# Side-chain changes in a minibinder for an AraC family regulator

The target is an AraC family transcriptional regulator from Anaerolineae, or possibly one domain of it.

Target sequence: MFPCEIKHFPARPTLSIRFRAPAQDLSKHFGRAYTTILNYVEELGGSCAGPAFAIYHNLDMQNMDIEAGFPVAHPLPPRSEIRAGEIAGGTFAVCHYTGPYDQLAPAYDALSQFAVKQGYQPGNIAYEWYLNGPETPVEELKTDISFPVTRLVTEKA

Starting binder sequence: NLERLGHYSAFISMALAFGMPKEAEKLFEEFVEVFDEAVEEGEDVKKVKKRLEKLQKRIVEALRQ

Here is the predicted structure of the unmutated complex.
């Protein structure tokens, strides 16, 4: 159910929109953000280099601080609320989840435990990657979760 | 309410993974409030209840360290 792996990625340029919302308003804010970015990329004559992602910058469900975006093939200029940034390269723990979002949370537990078992310490940031569209039947929704990891230094050999 | 419960559950797991058990406890208190609302509205909370019990145990253990 929760297949996990360690993967290595180069730095990945992004376009994103950072917004504040309470949890009950998330779907409309995500929809607006992704549509705005996709229209801008199409206006520039390009396409995104990967799936939509989300970063949760705080843990306050009443006032969530969210960055919603897409990777792009090369750095593009910011415009209005669209930020140009990057996902730092490095080593990531990745979990491949299939199913409804309300059953996703145990995948974070599995990924954390997997990373430690593989000899890695999780960083304090997580990415959600939405691999197929919202029209997909909920049992077939594909979501990757990932966090950067560093080699765990243990005091016992 | 099931979607909100999913988000809370995920954030609690993130807080625990990041070594932030006090933040996990704060989130858990809110999670319980949303859970009670889901019960009041007659939603099927069987899986969420099992998840709630597991998270409570993990938070208590993390706070003792």
């Amino acid at each position: 159910m929760f297949p996990c792996e360690i993967k290595h990625f180069p730095a990945r340029p992004t376009l994103s929109i950072r917004f504040r919302a309470p949890a009950q308003d998330l779907s409309k804010h995500f929809g607006r953000a992704y549509t705005t970015i996709l229209n801008y990329v199409e206006e520039l004559g390009g396409s995104c280099a990967g799936p939509a992602f989300a970063i949760y910058h705080n843990l306050d469900m009443q006032n969530m601080d969210i960055e919603a975006g897409f990777p792009v093939a090369h750095p593009l200029p910011p415009r209005s609320e669209i930020r140009a940034g990057e996902i730092a390269g490095g080593t990531f723990a990745v979990c491949h989840y299939t199913g409804p979002y309300d059953q996703l949370a145990p995948a974070y537990d599995a990924l954390s435990q997997f990373a430690v078992k593989q000899g890695y310490q999780p960083g304090n940031i997580a990415y959600e990657w939405y691999l197929n569209g919202p029209e997909t039947p909920v049992e077939e929704l594909k979501t990757d979760i990932s966090f950067p990891v560093t080699r765990l230094v243990t005091e016992k050999a | 309410n099931l979607e909100r419960l999913g988000h809370y559950s995920a954030f609690i797991s993130m807080a625990l993974a990041f070594g932030m058990p006090k933040e996990a406890e704060k989130l858990f208190e809110e999670f319980v409030e949303v859970f009670d609302e889901a019960v009041e509205e007659g939603e099927d909370v069987k899986k969420v209840k099992k998840r709630l019990e597991k998270l409570q145990k993990r938070i208590v253990e993390a706070l003792r360290q």

All structures and binding changes described here were predicted by computation, and none was measured.

## 1. H7Q and K47E

In simulations of the complex, the H7Q/K47E candidate was predicted to bind about as favorably as the starting design. Binder H7, on helix 1, had rested against target L26 and Y101, whereas glutamine only grazed target A23, L26 and M61. On binder helix 3, K47E removed a faint contact with target Q103. Neither original side chain seemed essential, and the starting sequence remained the working design.

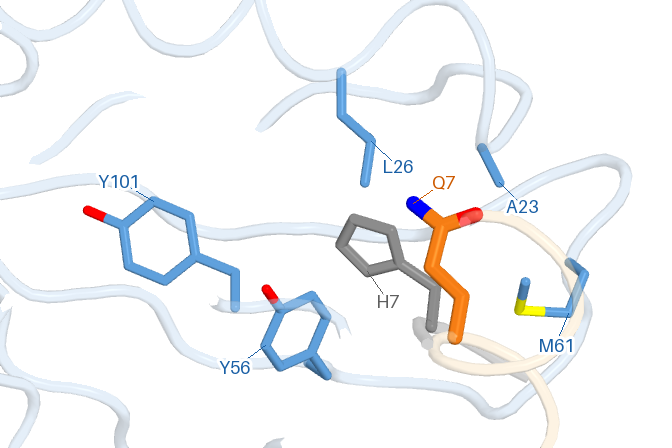
H7Q beside target A23, L26, Y56, M61 and Y101, with the old side chain in gray, the new one in orange and target residues in blue. These views use one predicted model apiece and draw its polar contacts as dashes; the description keeps to bonds found in a majority of the models.

## 2. L2A and H7D

L2A and H7D were evaluated together, and the result was predicted to bind about as tightly as the working design. Binder residue 2 remained at the fringe of target D102. Aspartate at binder position 7 gave up the histidine's packing and merely brushed target M61. A second polar replacement had been tolerated, suggesting that histidine gained little from its largely nonpolar surroundings. Neither change was kept.

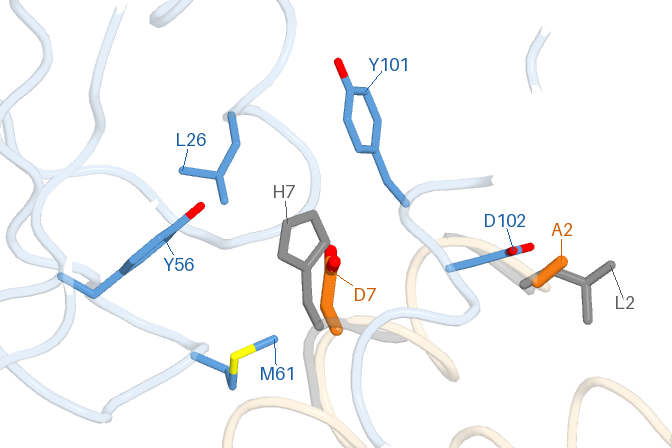
H7D and L2A with target L26, Y56, M61, Y101 and D102.

## 3. H7M

Compared with the working design, the binder carrying H7M showed a gain in predicted affinity. Methionine retained the contact with target L26 and exchanged Y101 for A23, M61 and M64, although binder M20 lost its contact with target L59. A flexible, nonpolar chain probably suited this hydrophobic patch better than histidine, glutamine or aspartate had. H7M entered the working design.

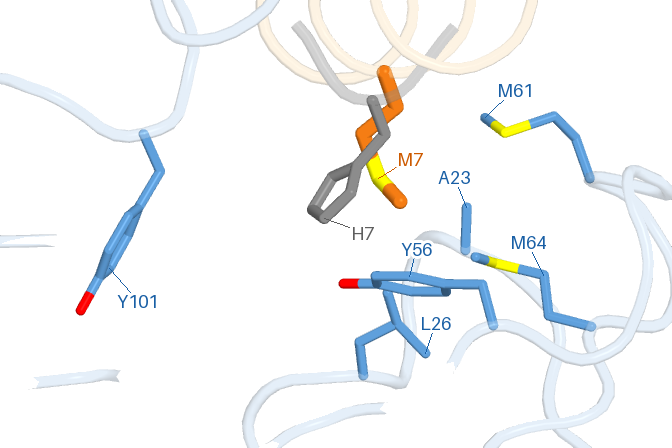
H7M among target A23, L26, Y56, M61, M64 and Y101.

## 4. F11M

For F11M, the model predicted essentially unaltered binding. Binder F11, on helix 1, had lain against target Y56, L59, M61 and M64, where strand and loop residues form a hydrophobic surface. Methionine held only L59 and M64, while binder M20 regained target L59. An aromatic ring was apparently dispensable when another sizable nonpolar group took its place. The working design kept F11.

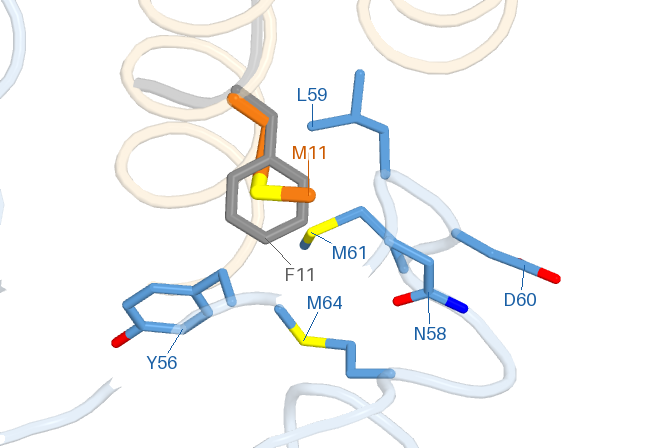
F11M with target Y56, L59, M61 and M64.

## 5. A10S and E23R

In the simulated complex, the A10S/E23R candidate was predicted to bind more favorably than the working design. Serine preserved binder A10's packing against A105 and Y108 on a target helix and added a hydrogen bond to the A105 backbone. On binder helix 2, E23 had made no lasting contact, but arginine lay against target L59 and donated a hydrogen bond to its backbone. Either new bond could have contributed, and both changes were carried forward.

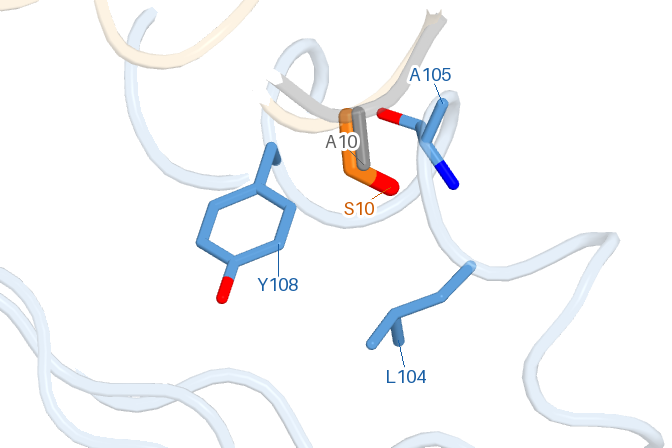
A10S beside target L104, A105 and Y108.

## 6. S13E

S13E produced a binder predicted to be tighter than the working design. Binder S13, on helix 1, had formed a hydrogen bond with target D109. Glutamate instead lay along target A105 and D109, bringing two negative charges close, and binder R51 lost its salt bridge to D109. The longer chain's packing may have outweighed these costs, but the contacts did not clearly explain the gain. S13E was retained.

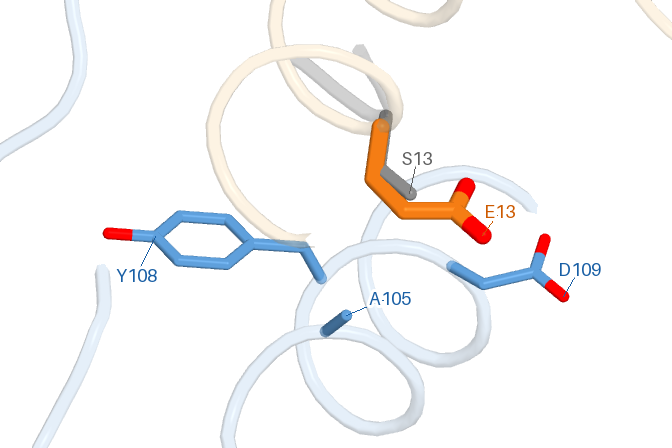
S13E with target A105, Y108 and D109.

## 7. L2K and S9M

Relative to the working design, the binder with L2K and S9M gained predicted affinity. Near the start of binder helix 1, leucine had scarcely reached target D102, whereas lysine leaned against it and formed a salt bridge. Binder M9, like the serine before it, only skimmed target A105, and binder Y8 recovered a hydrogen bond to target Q62. The charge pair offered a plausible explanation, though it was not tested alone. Both changes joined the working design.

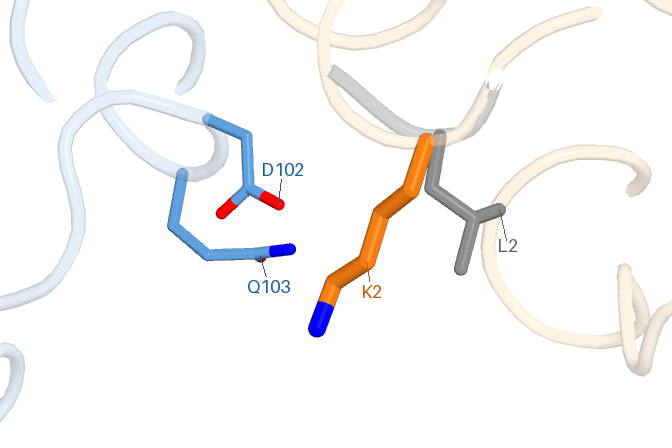
L2K near target D102 and Q103.

## 8. K54F

Modelled binding was about the same with K54F as without it. The lysine, on binder helix 3, had no persistent contact with the target, and phenylalanine reached only the edge of target D109. So light a touch presumably buried little surface. The working design was left as it stood.

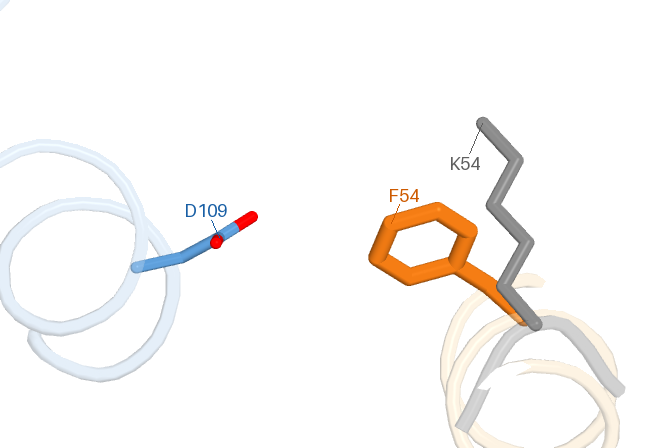
K54F near target D109.

## 9. A15S

From simulations of the complex, the A15S candidate was expected to bind about as favorably as the working design. Alanine and serine at this position on binder helix 1 both made only glancing contact with target L59. Unlike the hydroxyl at binder position 10, this one found no hydrogen-bond partner on the target. The change was not adopted.

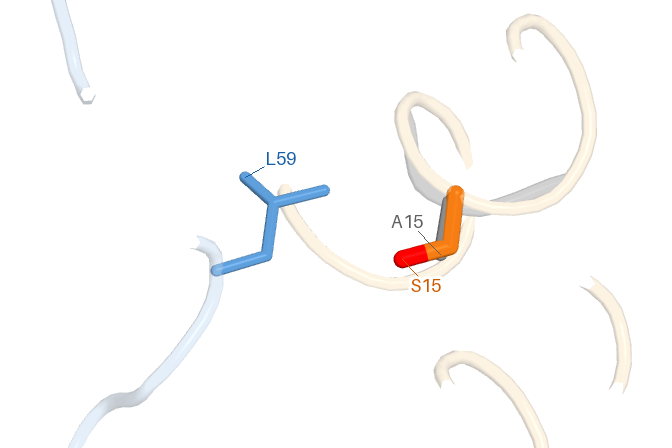
A15S beside target L59.

## 10. R4Q, E13R and R23A

The combination of R4Q, E13R and R23A was predicted to be a far looser binder than the working design. Binder residue 4 stayed peripheral. R13 replaced the like-charge pairing with a salt bridge to target D109 and touched target P106 in place of Y108. A23 surrendered the arginine's contact with target L59. Binder S10 also lost its hydrogen bond to target A105, and binder R51 its packing against target P106. The blame could not be divided, but a new salt bridge had not been enough to offset the losses. All three changes were discarded.

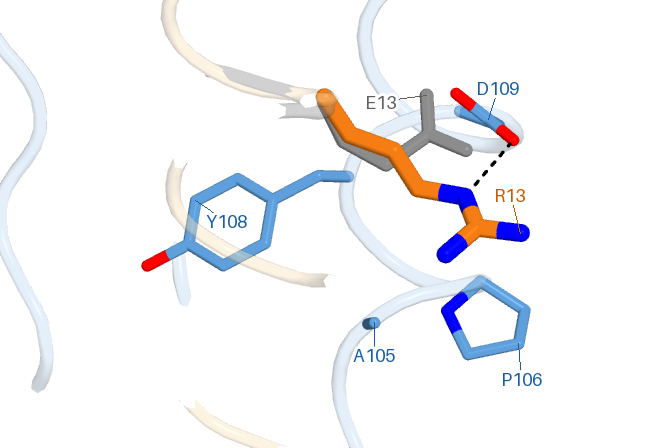
E13R with target A105, P106, Y108 and D109.

## 11. R51Y, K54F and R58K

Against the working design, the candidate bearing R51Y, K54F and R58K, all on binder helix 3, showed higher predicted affinity. R51 had rested on target P106, while tyrosine covered both A105 and P106 and formed a hydrogen bond to the A105 backbone. F54 now settled against target D109, and K58 preserved the arginine's salt bridge to that residue. Since K54F alone had been neutral, the gain probably required at least one of its companions. All three were carried forward.

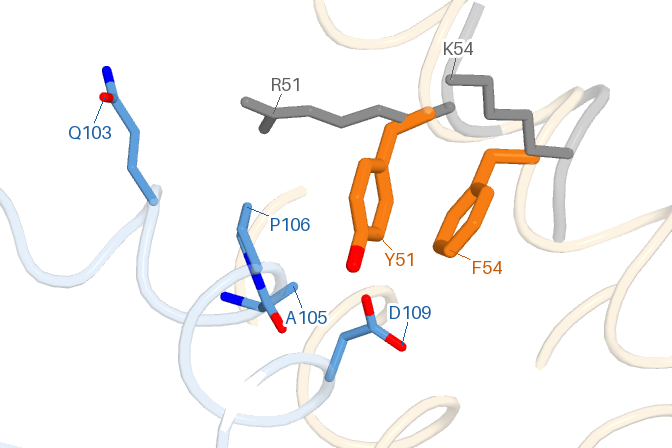
R51Y and K54F with target Q103, A105, P106 and D109.

## 12. F11K and A17S

With F11K and A17S, the model predicted severely impaired binding. It could not place this candidate reliably, so the new contacts were unknown. In the working design, binder F11 occupied the hydrophobic surface around target L59 and M64, and binder A17 touched target F147. Burying a lysine charge would probably have been costly, though the serine might also have contributed. Neither change was kept.

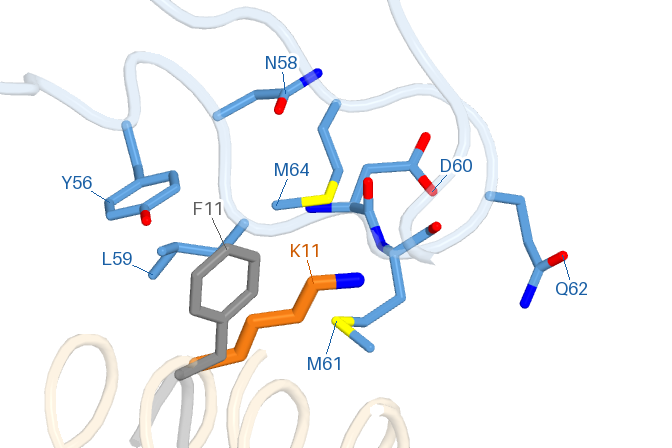
F11K, laid onto the working design's pose, with target Y56, L59, M61 and M64.

## 13. K2R, E3M and M14R

In simulation, the K2R/E3M/M14R candidate was predicted to bind less favorably than the working design. Binder R2 stayed against target D102, and M3 made firmer contact there than glutamate had. Binder M14, on helix 1, had nestled among target L59, Y108 and A126. Arginine left A126, reached target Y56, and formed a hydrogen bond with Y108 and a salt bridge with E128. Meanwhile binder M7 lost target Y56, and binder E13 lost Y108. The new polar bonds may not have repaid the cost of stripping water from arginine, although that change was not isolated. The candidate was set aside.

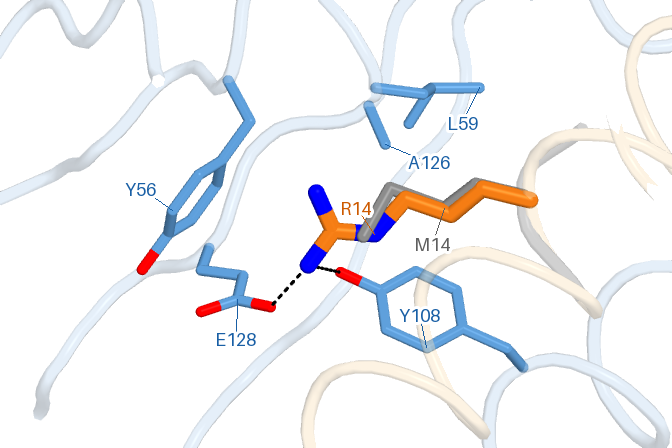
M14R among target Y56, L59, Y108, A126 and E128.

## 14. M14W and E30Y

M14W paired with E30Y gave a binder expected to be much looser than the working design. Tryptophan kept the methionine's partners and added target Y56 and F147, while Y30, on binder helix 2, lost the glutamate's slight contact with target M61 and Q62. Elsewhere, binder M7 parted from target Y56, binder F18 from target L59, and binder S10 lost its hydrogen bond to target A105. The bulky ring may have gained its contacts by displacing its neighbors. The working design was unchanged.

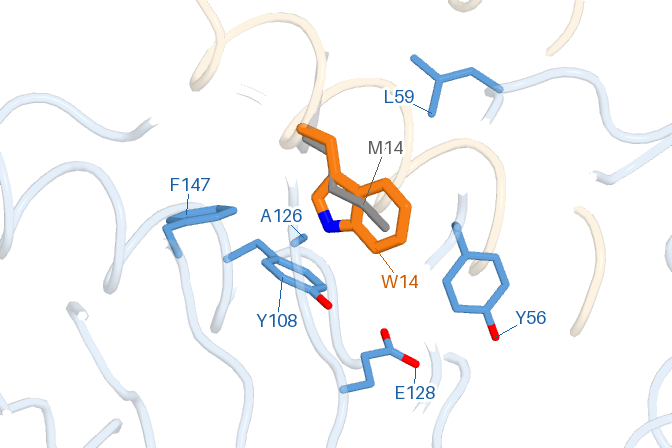
M14W among target Y56, L59, Y108, A126, E128 and F147.

## 15. E3A

Compared with the working design, the binder carrying E3A suffered a large loss of predicted affinity, and its position on the target became uncertain. Binder E3 had only brushed target D102, so its contacts did not explain the result. An effect on helix 1 itself was possible, as was a fragile prediction. E3 was retained.

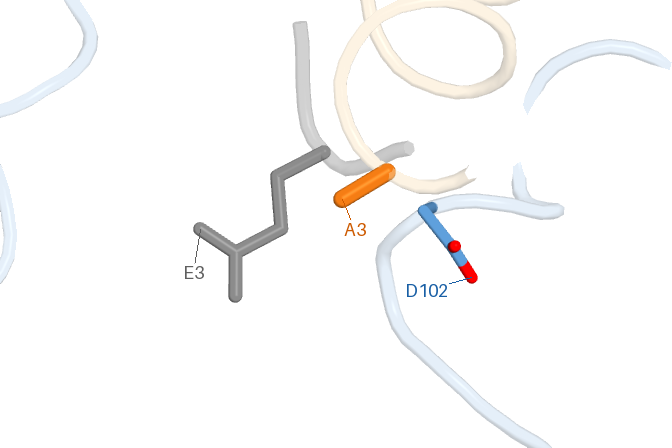
E3A near target D102.

## 16. R4M, M9Y and F11S

The model's prediction for R4M, M9Y and F11S was greatly impaired binding. Binder M4 gained packing against target A23 and Q24, and Y9 remained marginal beside target A105. S11 only grazed target L59 and M61, leaving the phenylalanine's site largely vacant. Binder M7 shifted from target Y56 and M64 toward A23, and binder E13 lost target Y108. The vacancy was a likely cause, though the three changes could not be separated. None was adopted.

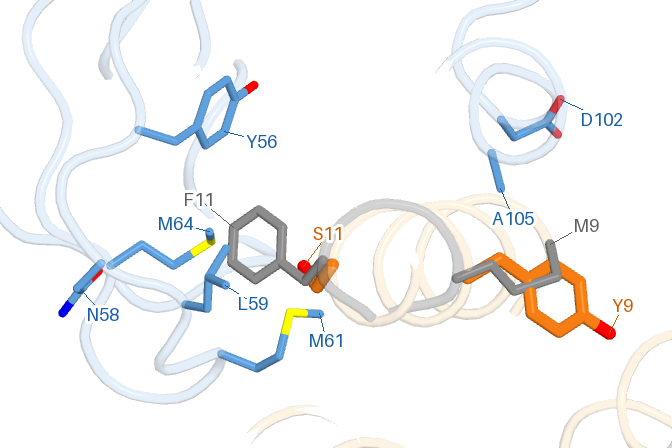
F11S and M9Y with target Y56, L59, M61, M64, D102 and A105.

## 17. S10A and M14F

The simulated S10A/M14F candidate was predicted to bind far less favorably than the working design. Alanine removed the hydrogen bond from binder position 10 to the target A105 backbone, and F14 kept target L59 and A126 but lost Y108. Binder M7, E13 and A17 lost target Y56, Y108 and F147, respectively, despite new contacts from M7 to target A23 and from binder F18 to target P122. As with tryptophan, a rigid ring at position 14 may have unsettled its neighbors, but the missing hydroxyl could also have mattered. Both changes were dropped.

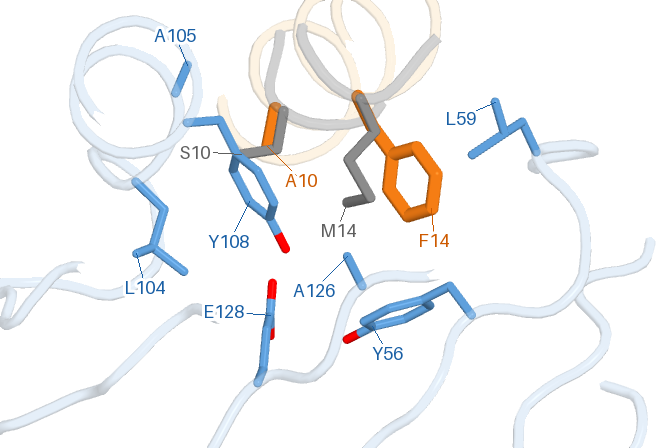
M14F and S10A with target Y56, L59, A105, Y108 and A126.

## 18. F11V, Y51Q and K58R

F11V, Y51Q and K58R together yielded a binder predicted to be looser than the working design. Binder V11 held target L59 and M61 but fell short of Y56 and M64. Q51 lost the tyrosine's hydrogen bond and scarcely met target P106, while R58 maintained the salt bridge to target D109. Binder M14 gained target Y56, but binder M7 lost target M64 and binder F54 lost D109. Thinner packing at positions 11 and 51 plausibly explained the decline, and the changes were not kept.

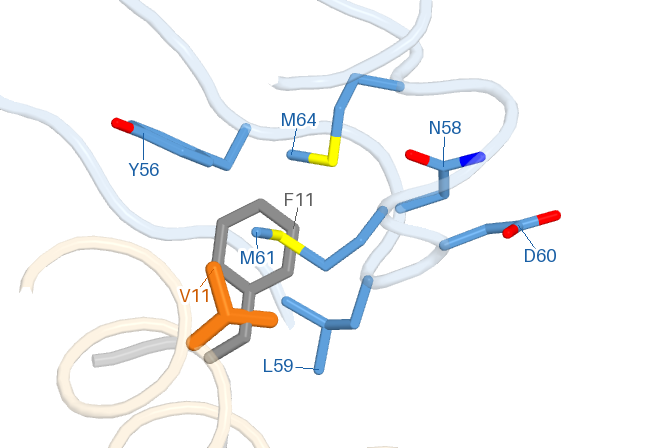
F11V with target Y56, L59, M61 and M64.

## The final design and the target's preferences

The best design overall was candidate 11, which carried L2K, H7M, S9M, A10S, S13E, E23R, R51Y, K54F and R58K. It was predicted to bind far better than the starting design, with a confidently modelled interface.

Final binder sequence: NKERLGMYMSFIEMALAFGMPKRAEKLFEEFVEVFDEAVEEGEDVKKVKKYLEFLQKKIVEALRQ

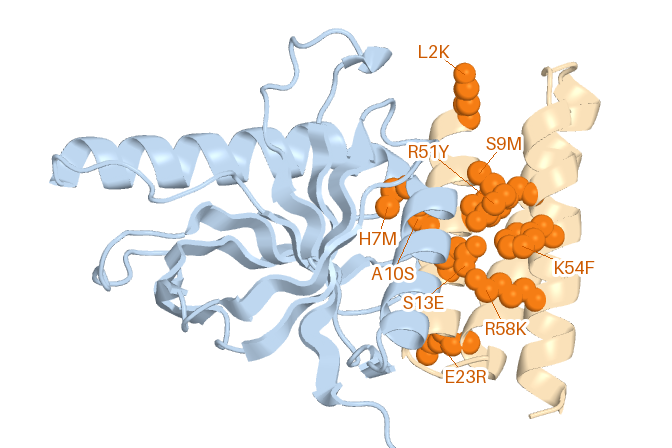
The final complex, with the target in pale blue, the binder in pale orange and side chains that differ from the start as orange spheres.

The predictions favored a nonpolar face on binder helix 1, directed at target L26, Y56, L59, M61, M64 and Y108. Methionine did best among the residues tried at position 7. Position 11 accepted phenylalanine or methionine, and position 14 fared best with methionine, perhaps for its flexibility. Binder A17 and F18 extended this face to target F147, with F18 also covering the G123–A126 loop, and binder Y8 and L27 flanked target M61 and L59, respectively.

Around that core, the favored designs offered hydrogen bonds to the target backbone, from binder S10 and Y51 to A105 and from binder R23 to L59. They placed positive residues at binder positions 2 and 58, near target D102 and D109, and laid binder F54 against D109. Most of these features arrived in groups, so their individual worth remained uncertain. Glutamate was favored over serine at binder position 13 despite the nearby negative charge.

The predictions argued against small or charged residues at binder position 11 and against arginine or aromatic rings at position 14, although each was tested only alongside other changes. They also disfavored alanine at position 3, for reasons the contacts left open. Added salt bridges and extra bulk gave no predicted advantage in candidates that lost the surrounding packing.